The target was an AA1-like domain-containing protein from Didymosphaeriaceae.

Target sequence: MAPTLAFLVSLLSLPLLSHALPTTPALPKTWTLTNFTLILSPAQNSTSISFTFTDPSPAFPTILTCTSNTTLRTQACGPRRDVLWKVSEDLGEVVLRRQMSLNSTNMGTARQATHWVDGVNVTETGAGRQYAKAEDWLFTVSSVSG

Starting minibinder: GSLTEKKYDKDGNLLFTITFTLDEDDNLYGPEVEFADPSLADDDVVKLKGPRIKVTDDPDAVREYTVYVWDEDTEEYEPYTIRVTKAQILAN

Co-folded model of the target and the binder:
Amino acid sequence: MAPTLAFLVSLLSLPLLSHALPTTPALPKTWTLTNFTLILSPAQNSTSISFTFTDPSPAFPTILTCTSNTTLRTQACGPRRDVLWKVSEDLGEVVLRRQMSLNSTNMGTARQATHWVDGVNVTETGAGRQYAKAEDWLFTVSSVSG
Amino acid sequence: GSLTEKKYDKDGNLLFTITFTLDEDDNLYGPEVEFADPSLADDDVVKLKGPRIKVTDDPDAVREYTVYVWDEDTEEYEPYTIRVTKAQILAN
């Protein structure tokens, strides 16, 4: 009785999954930043951040140019606020968030340590101290916020 | 105020961490669930029963979240229920 009823109860619990859970996991979702450039000018008390964000997901693709003058608050990119992002105040981390699909209330999150190295990807320029990623910067989406 | 919990499978392998933060803007998206296997980070795998936690909430009001983790052996999503209060988040 109990083993059979437990199996039937498990089958009856399947309707709780009716909210369009994925059928199977496939590959990690990846976002790309290109031309990431951050410039600090302490003499002018200014910050300049720019990059291109790409999500190639076939169902919900986007390519956006994102800019900001601050590391203090999370920023939104695009007219629909499709992409949220923040460079940490110590410049050590970049966080990206995007809704998982057009109609989803879940946000995916990807984080990357910046690994700044003086004389390699951090240089002094006429505009200020520049922090730049020369190559495409890949962010794996490993977190979900509901 | 930040509270983090970890959930493990029966063999002791980490499945996910769940972090609750009382940041007014970030509470709109609920808690953050970091999966040990990034391929499990997918749409609709984190569900909240009831309203989101907000700064003005009753500290003792309980919020319940369910995280669904794909189990390759059973080929089903296994639910993990997490119950939290604002008071618990503030204490950490």

No measurements lie behind these structures or outcomes; all are predictions.

The first step, F35Y/A41I, was predicted to be neutral. On the binder's third strand, Tyr35 kept the backbone hydrogen bond that Phe35 had made with target Ser142 but no longer rested against Val144. In the following loop, Ala41 had touched only target Ser142, whereas Ile41 reached from Val141 to Val144. Gains and losses may have cancelled, and the starting design remained the baseline.

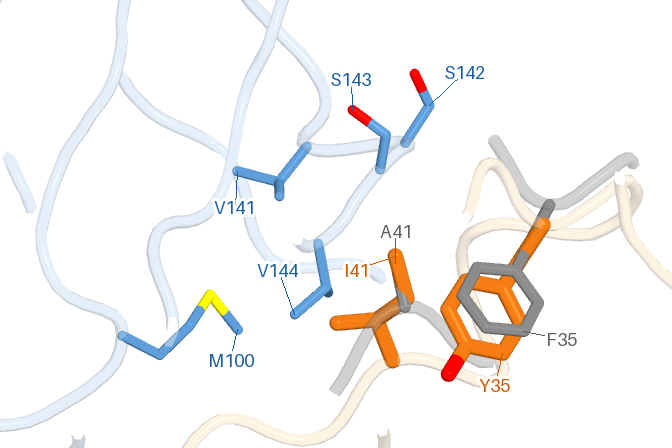
F35Y/A41I beside target Met100 and Val141 to Val144, with old side chains gray, new ones orange and target residues blue. In every panel, a dashed line is a polar contact in that particular model; some don't hold up in repeat predictions, and the text doesn't count them.

For A41L, the predicted effect was positive. Leucine extended alanine's contact with target Ser142 to Val141 and Ser143, probably covering more of the target's surface. Binder Glu34 lost its hydrogen bond to target Ser142 but settled against Ser143, and binder Leu48 met target Ser145. This design became the baseline.

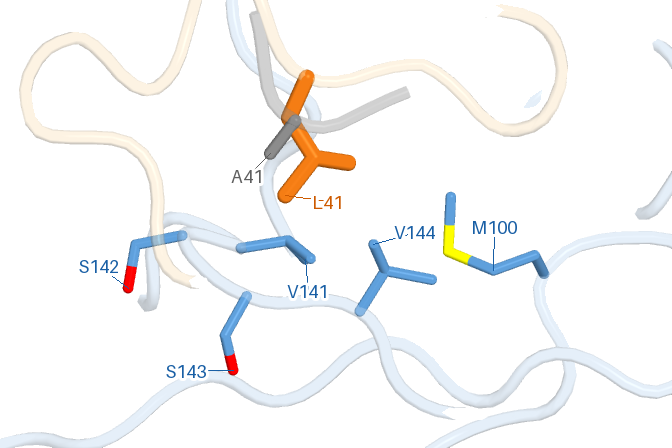
A41L beside target Met100 and Val141 to Val144.

E32I/V33A/K47D was predicted to be harmful. Binder Glu32 had hydrogen-bonded to target Ser143 and lain against both it and Ser145; isoleucine, with no polar side-chain atoms, kept only the Ser145 contact. Binder Ala33 preserved the backbone pairing with target Val144 and added a backbone bond to Ser143, while neither lysine nor aspartate at loop position 47 engaged the target steadily. Losing the glutamate was a plausible cause, though not an isolated one. The baseline stood.

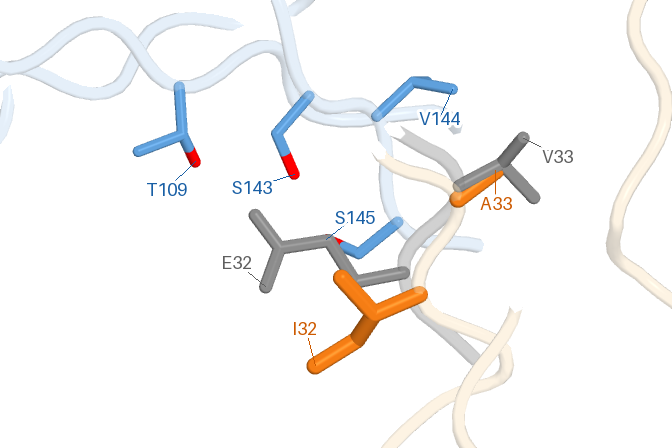
E32I/V33A with target Thr109 and Ser143 to Ser145.

The next step, V33I/L40V/Y68F, was predicted to be harmless but no improvement. Binder Ile33 still paired with target Val144. Val40 in the binder's loop and Phe68 on its fourth strand lost their predecessors' contacts with target Pro25 and Leu21, respectively. The binder shifted, bringing its Ser39 against target Ala26 and its Leu41 against target Val144, perhaps in compensation. The mutations were not kept.

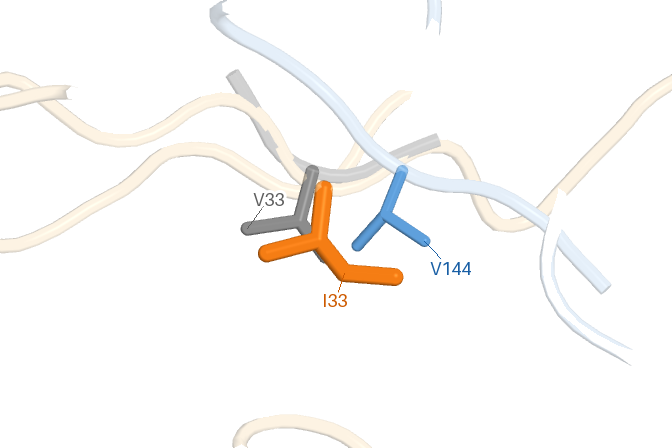
V33I next to target Val144.

V33A/K47S/W70Y had a strongly positive predicted effect. Binder Ala33 maintained the backbone pairing with target Val144, and Ser47, unlike the lysine before it, made a backbone hydrogen bond to target Asn106. On the fourth strand, Trp70 had rested on target Thr23 and Pro25, but Tyr70 found no lasting partner, suggesting that those contacts were dispensable. Binder Asp43 exchanged contacts with target Met100, Ser104 and Asn106 for a salt bridge to Lys29, binder Glu34 regained its bond to target Ser142, and binder Leu41 reached target Val144. No single mutation could be credited, and all three entered the baseline.

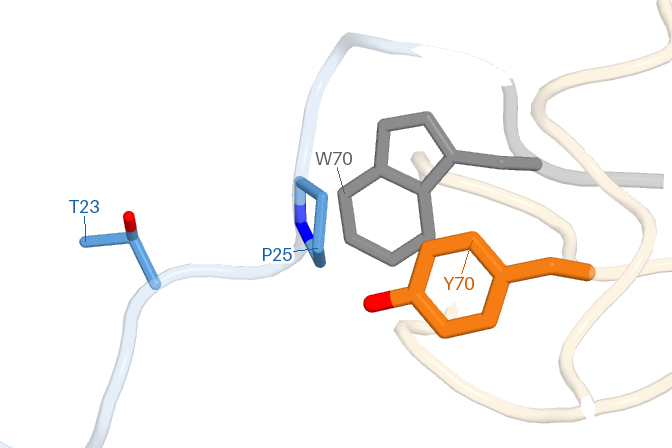
W70Y near target Thr23 and Pro25.

L41F was predicted to be severely damaging and was discarded. Phenylalanine touched the same target stretch as leucine, Val141 to Val144, although binder Asp43 lost its backbone bond to target Ser101. The contacts hardly explained so large an effect; the rigid ring may have been too bulky for the loop to sit comfortably.

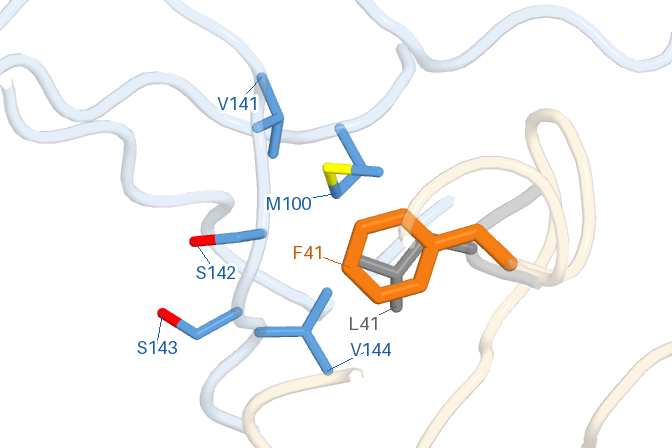
L41F against target Met100 and Val141 to Val144.

The pair L41I/V46D was predicted to be advantageous. Ile41 retained only the contact with target Ser142. Farther along the binder's loop, Val46 had simply leaned on target Ser104, whereas Asp46 nestled against Ser104 to Asn106, hydrogen-bonding to Ser104, Thr105 and the backbone of Thr105 and Asn106. A carboxylate suits a loop rich in hydroxyl and amide donors, which may have outweighed the loss of the salt bridge between binder Asp43 and target Lys29. Binder Asp44 also gained a backbone bond to target Ser101. Both mutations were carried forward.

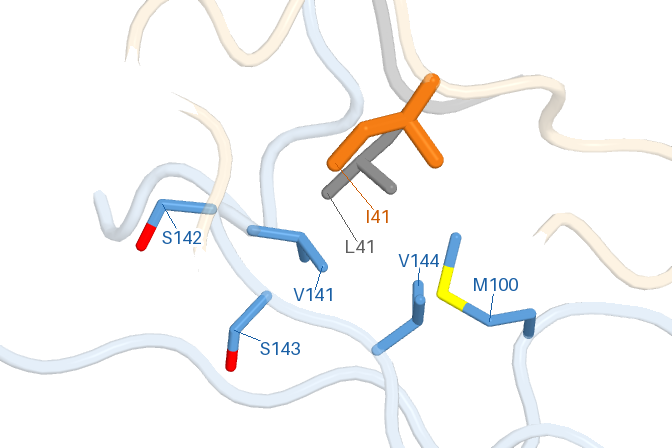
L41I with target Met100 and Val141 to Val144.

With the reversion S47K, the predicted effect was negative. Lysine kept the backbone bond to target Asn106, and binder Ile41 gained contacts with target Met100, Ser143 and Val144. However, binder Asp44 lost its bond to target Ser101, and binder Asp46 its bond to the backbone of target Asn106. Serine, which was retained, seemed to help by letting its neighbors align.

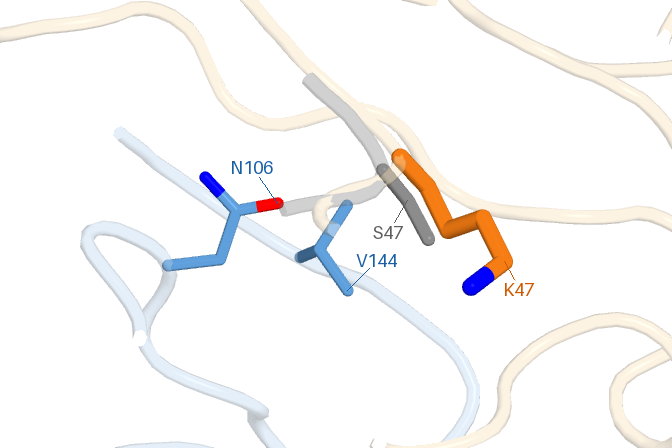
S47K near target Asn106 and Val144.

F35Y/S39V was predicted to be very harmful. In the baseline, binder Phe35 paired with the backbone of target Ser142, and loop residue Ser39 lay against target Ala26 and Pro28. The variant could not be placed reliably on the target, so its contacts were unknown. Tyr35 had been tolerated earlier in different company, which cast some suspicion on the branched Val39. Neither was kept.

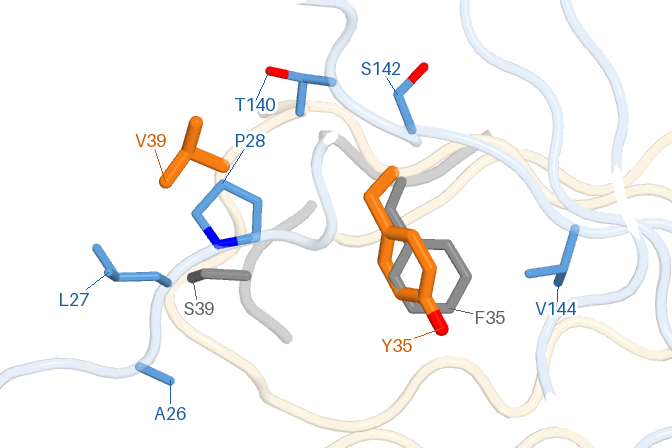
F35Y/S39V laid onto the baseline's pose, with target Ala26 to Pro28, Thr140, Ser142 and Val144.

For S39D/I41E/E75N, the predicted effect was strongly negative, and the baseline held. No dependable bound arrangement emerged. Binder Ser39 had contacted target Ala26 and Pro28, and binder Ile41 target Ser142, while Glu75 on the fifth strand had only grazed target His19. Adding two carboxylates to an already acidic loop might have caused repulsion or made burial costly, but the three mutations could not be separated.

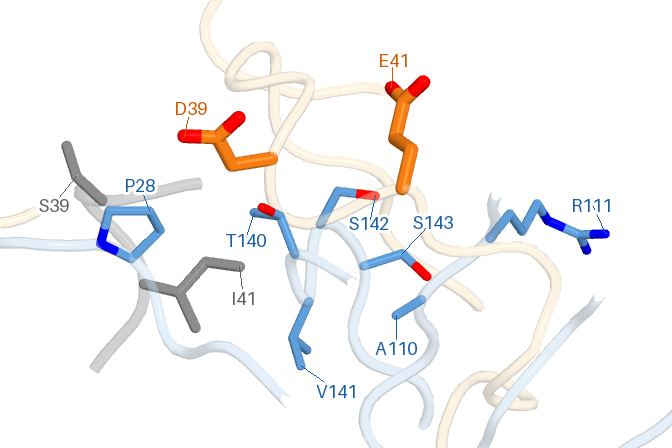
S39D/I41E superposed on the baseline's pose, near target Pro28, Arg111 and Thr140 to Ser143.

E32I/E75R was predicted to be damaging and was set aside. Ile32 gave up glutamate's hydrogen bond to target Ser143 and only brushed that strand, while position 75 traded a glancing contact with target His19 for equally faint ones with Pro22 and Thr23. Binder Glu34 picked up a bond to target Ser143, but backbone bonds from binder Pro31 to target Gly146 and binder Asp43 to target Ser101 disappeared. Both Ile32 variants had now fared worse, pointing toward position 32.

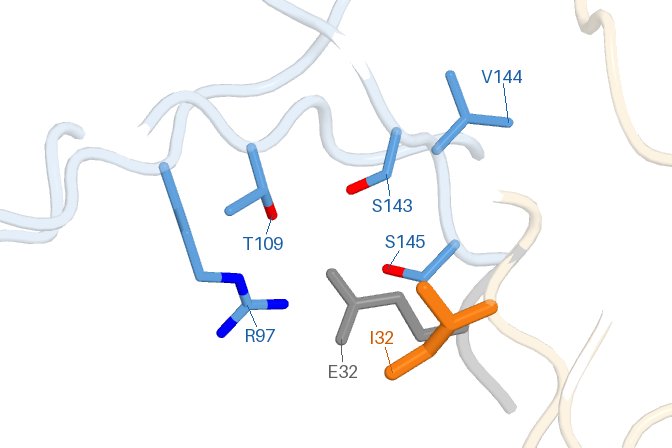
E32I among target Arg97, Thr109 and Ser143 to Ser145.

On its own, E32F had a large negative predicted effect. Where binder Glu32 had bonded to target Ser143 and lain against Ser145, the variant yielded no trustworthy complex. An aromatic ring presumably made a poor partner for these serine hydroxyls, as isoleucine appeared to. Glutamate stayed.

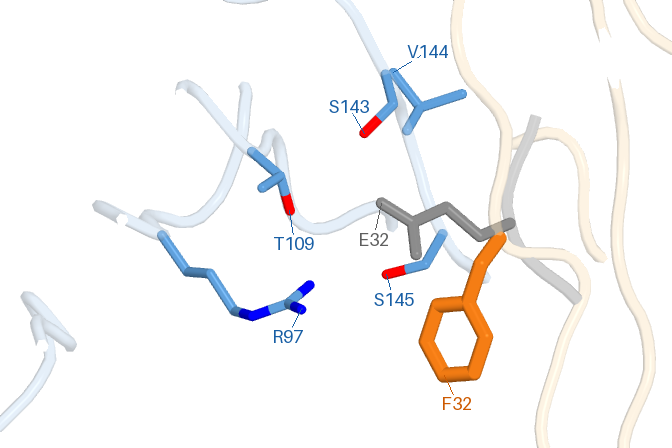
E32F laid onto the baseline's pose, among target Arg97, Thr109 and Ser143 to Ser145.

D42S/D46V was predicted to be tolerated, with essentially no change. Binder loop position 42 skimmed target Met100 as either residue. Val46 kept a contact with target Ser104 but none of aspartate's hydrogen bonds, and binder Pro31 and Asp44 lost their backbone bonds to target Gly146 and Ser101. The contacts did not explain why these losses cost so little. The baseline was unchanged.

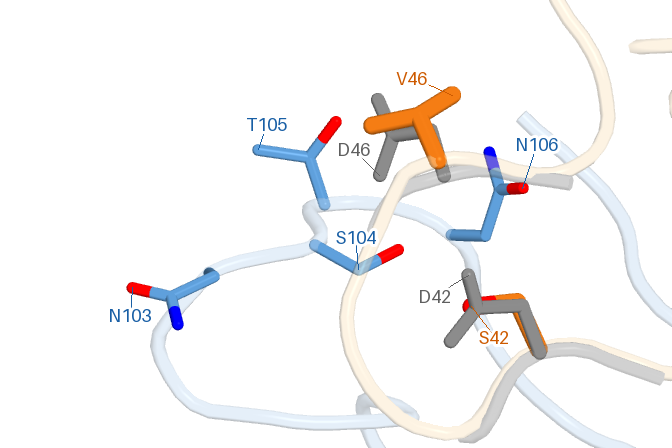
D42S/D46V with the target loop from Asn103 to Asn106.

D46V alone was predicted to be highly damaging. Valine scarcely reached target Ser104 to Asn106, where aspartate had been anchored, and the backbone bonds of binder Pro31 and Asp44 again vanished. Asp46 thus mattered in this baseline and was kept. Comparison with the preceding step suggested that Ser42 could offset its loss, perhaps by changing the loop's charge or shape.

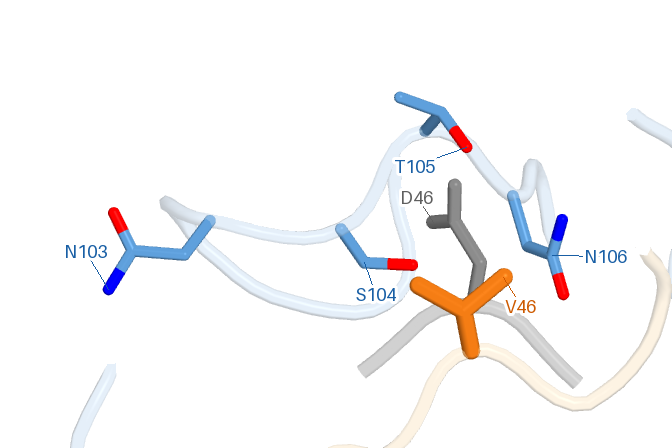
D46V beside target Asn103 to Asn106.

The predicted effect of A33G was sharply negative. Binder Ala33 had paired with target Val144 through its backbone, but the glycine variant had no convincing placement and was dropped. Glycine can form the same bond, so its flexibility and low strand propensity were likelier causes.

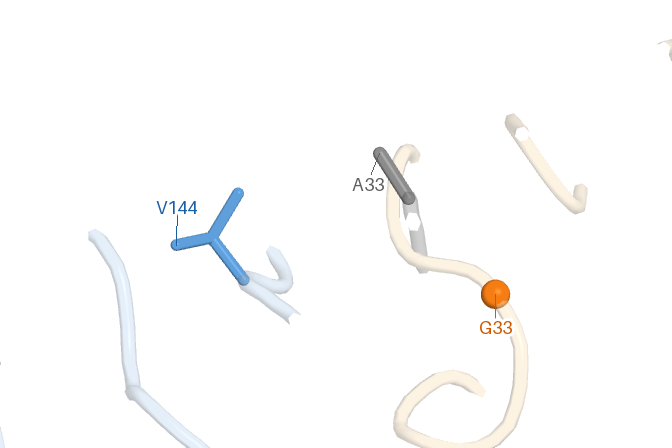
A33G superposed on the baseline's pose, next to target Val144.

A33F/E34R/D42E was predicted to be very damaging, and none of it was adopted. Binder Ala33 had paired with target Val144, binder Glu34 had bonded to target Ser142 and touched Ser143, and binder Asp42 had hardly met target Met100. The variant's position was too uncertain to assign contacts. Added bulk beside a charge reversal may have disrupted the pairing strand.

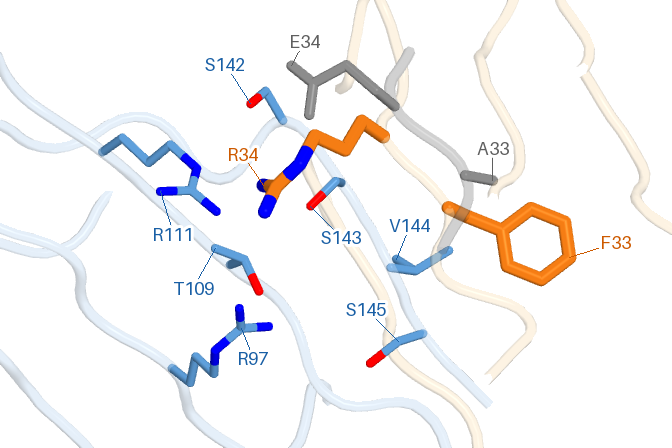
A33F/E34R laid onto the baseline's pose, with target Arg97, Thr109, Arg111 and Ser142 to Ser145.

The best design came from the seventh step. It carried V33A/A41I/V46D/K47S/W70Y, with a strongly positive predicted effect relative to the start.

Final sequence: GSLTEKKYDKDGNLLFTITFTLDEDDNLYGPEAEFADPSLIDDDVDSLKGPRIKVTDDPDAVREYTVYVYDEDTEEYEPYTIRVTKAQILAN

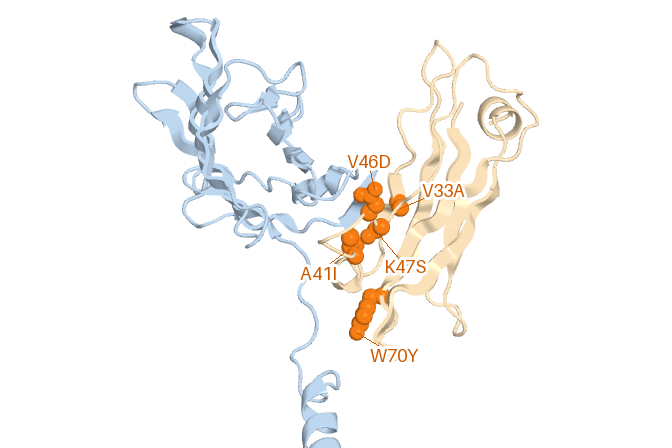
The final complex, with the target pale blue, the binder pale orange and side chains that differ from the start as orange spheres.

Against this target, the predictions favored a binder that laid a strand alongside the target's end, pairing the backbones of binder Pro31, Ala33 and Phe35 with target Gly146, Val144 and Ser142. Glutamates at binder positions 32 and 34 supplied polar partners for target Ser143 and Ser142, with the clearer evidence at 32. Position 33 accommodated alanine, valine or isoleucine. In the binder's loop, the favored choices were a medium aliphatic residue at 41, aspartate at 46 to accept hydrogen bonds from target Ser104 to Asn106, and serine at 47, whose backbone joined that of Leu48 in bonding to target Asn106.

The predictions disfavored hydrophobic residues at binder position 32, glycine at 33, phenylalanine at 41, lysine at 47, and valine at 46 while Asp42 remained. Replacing Ser39, putting a charge at 41, or combining a bulky 33 with a positive 34 also looked risky, although each was tested only alongside other mutations.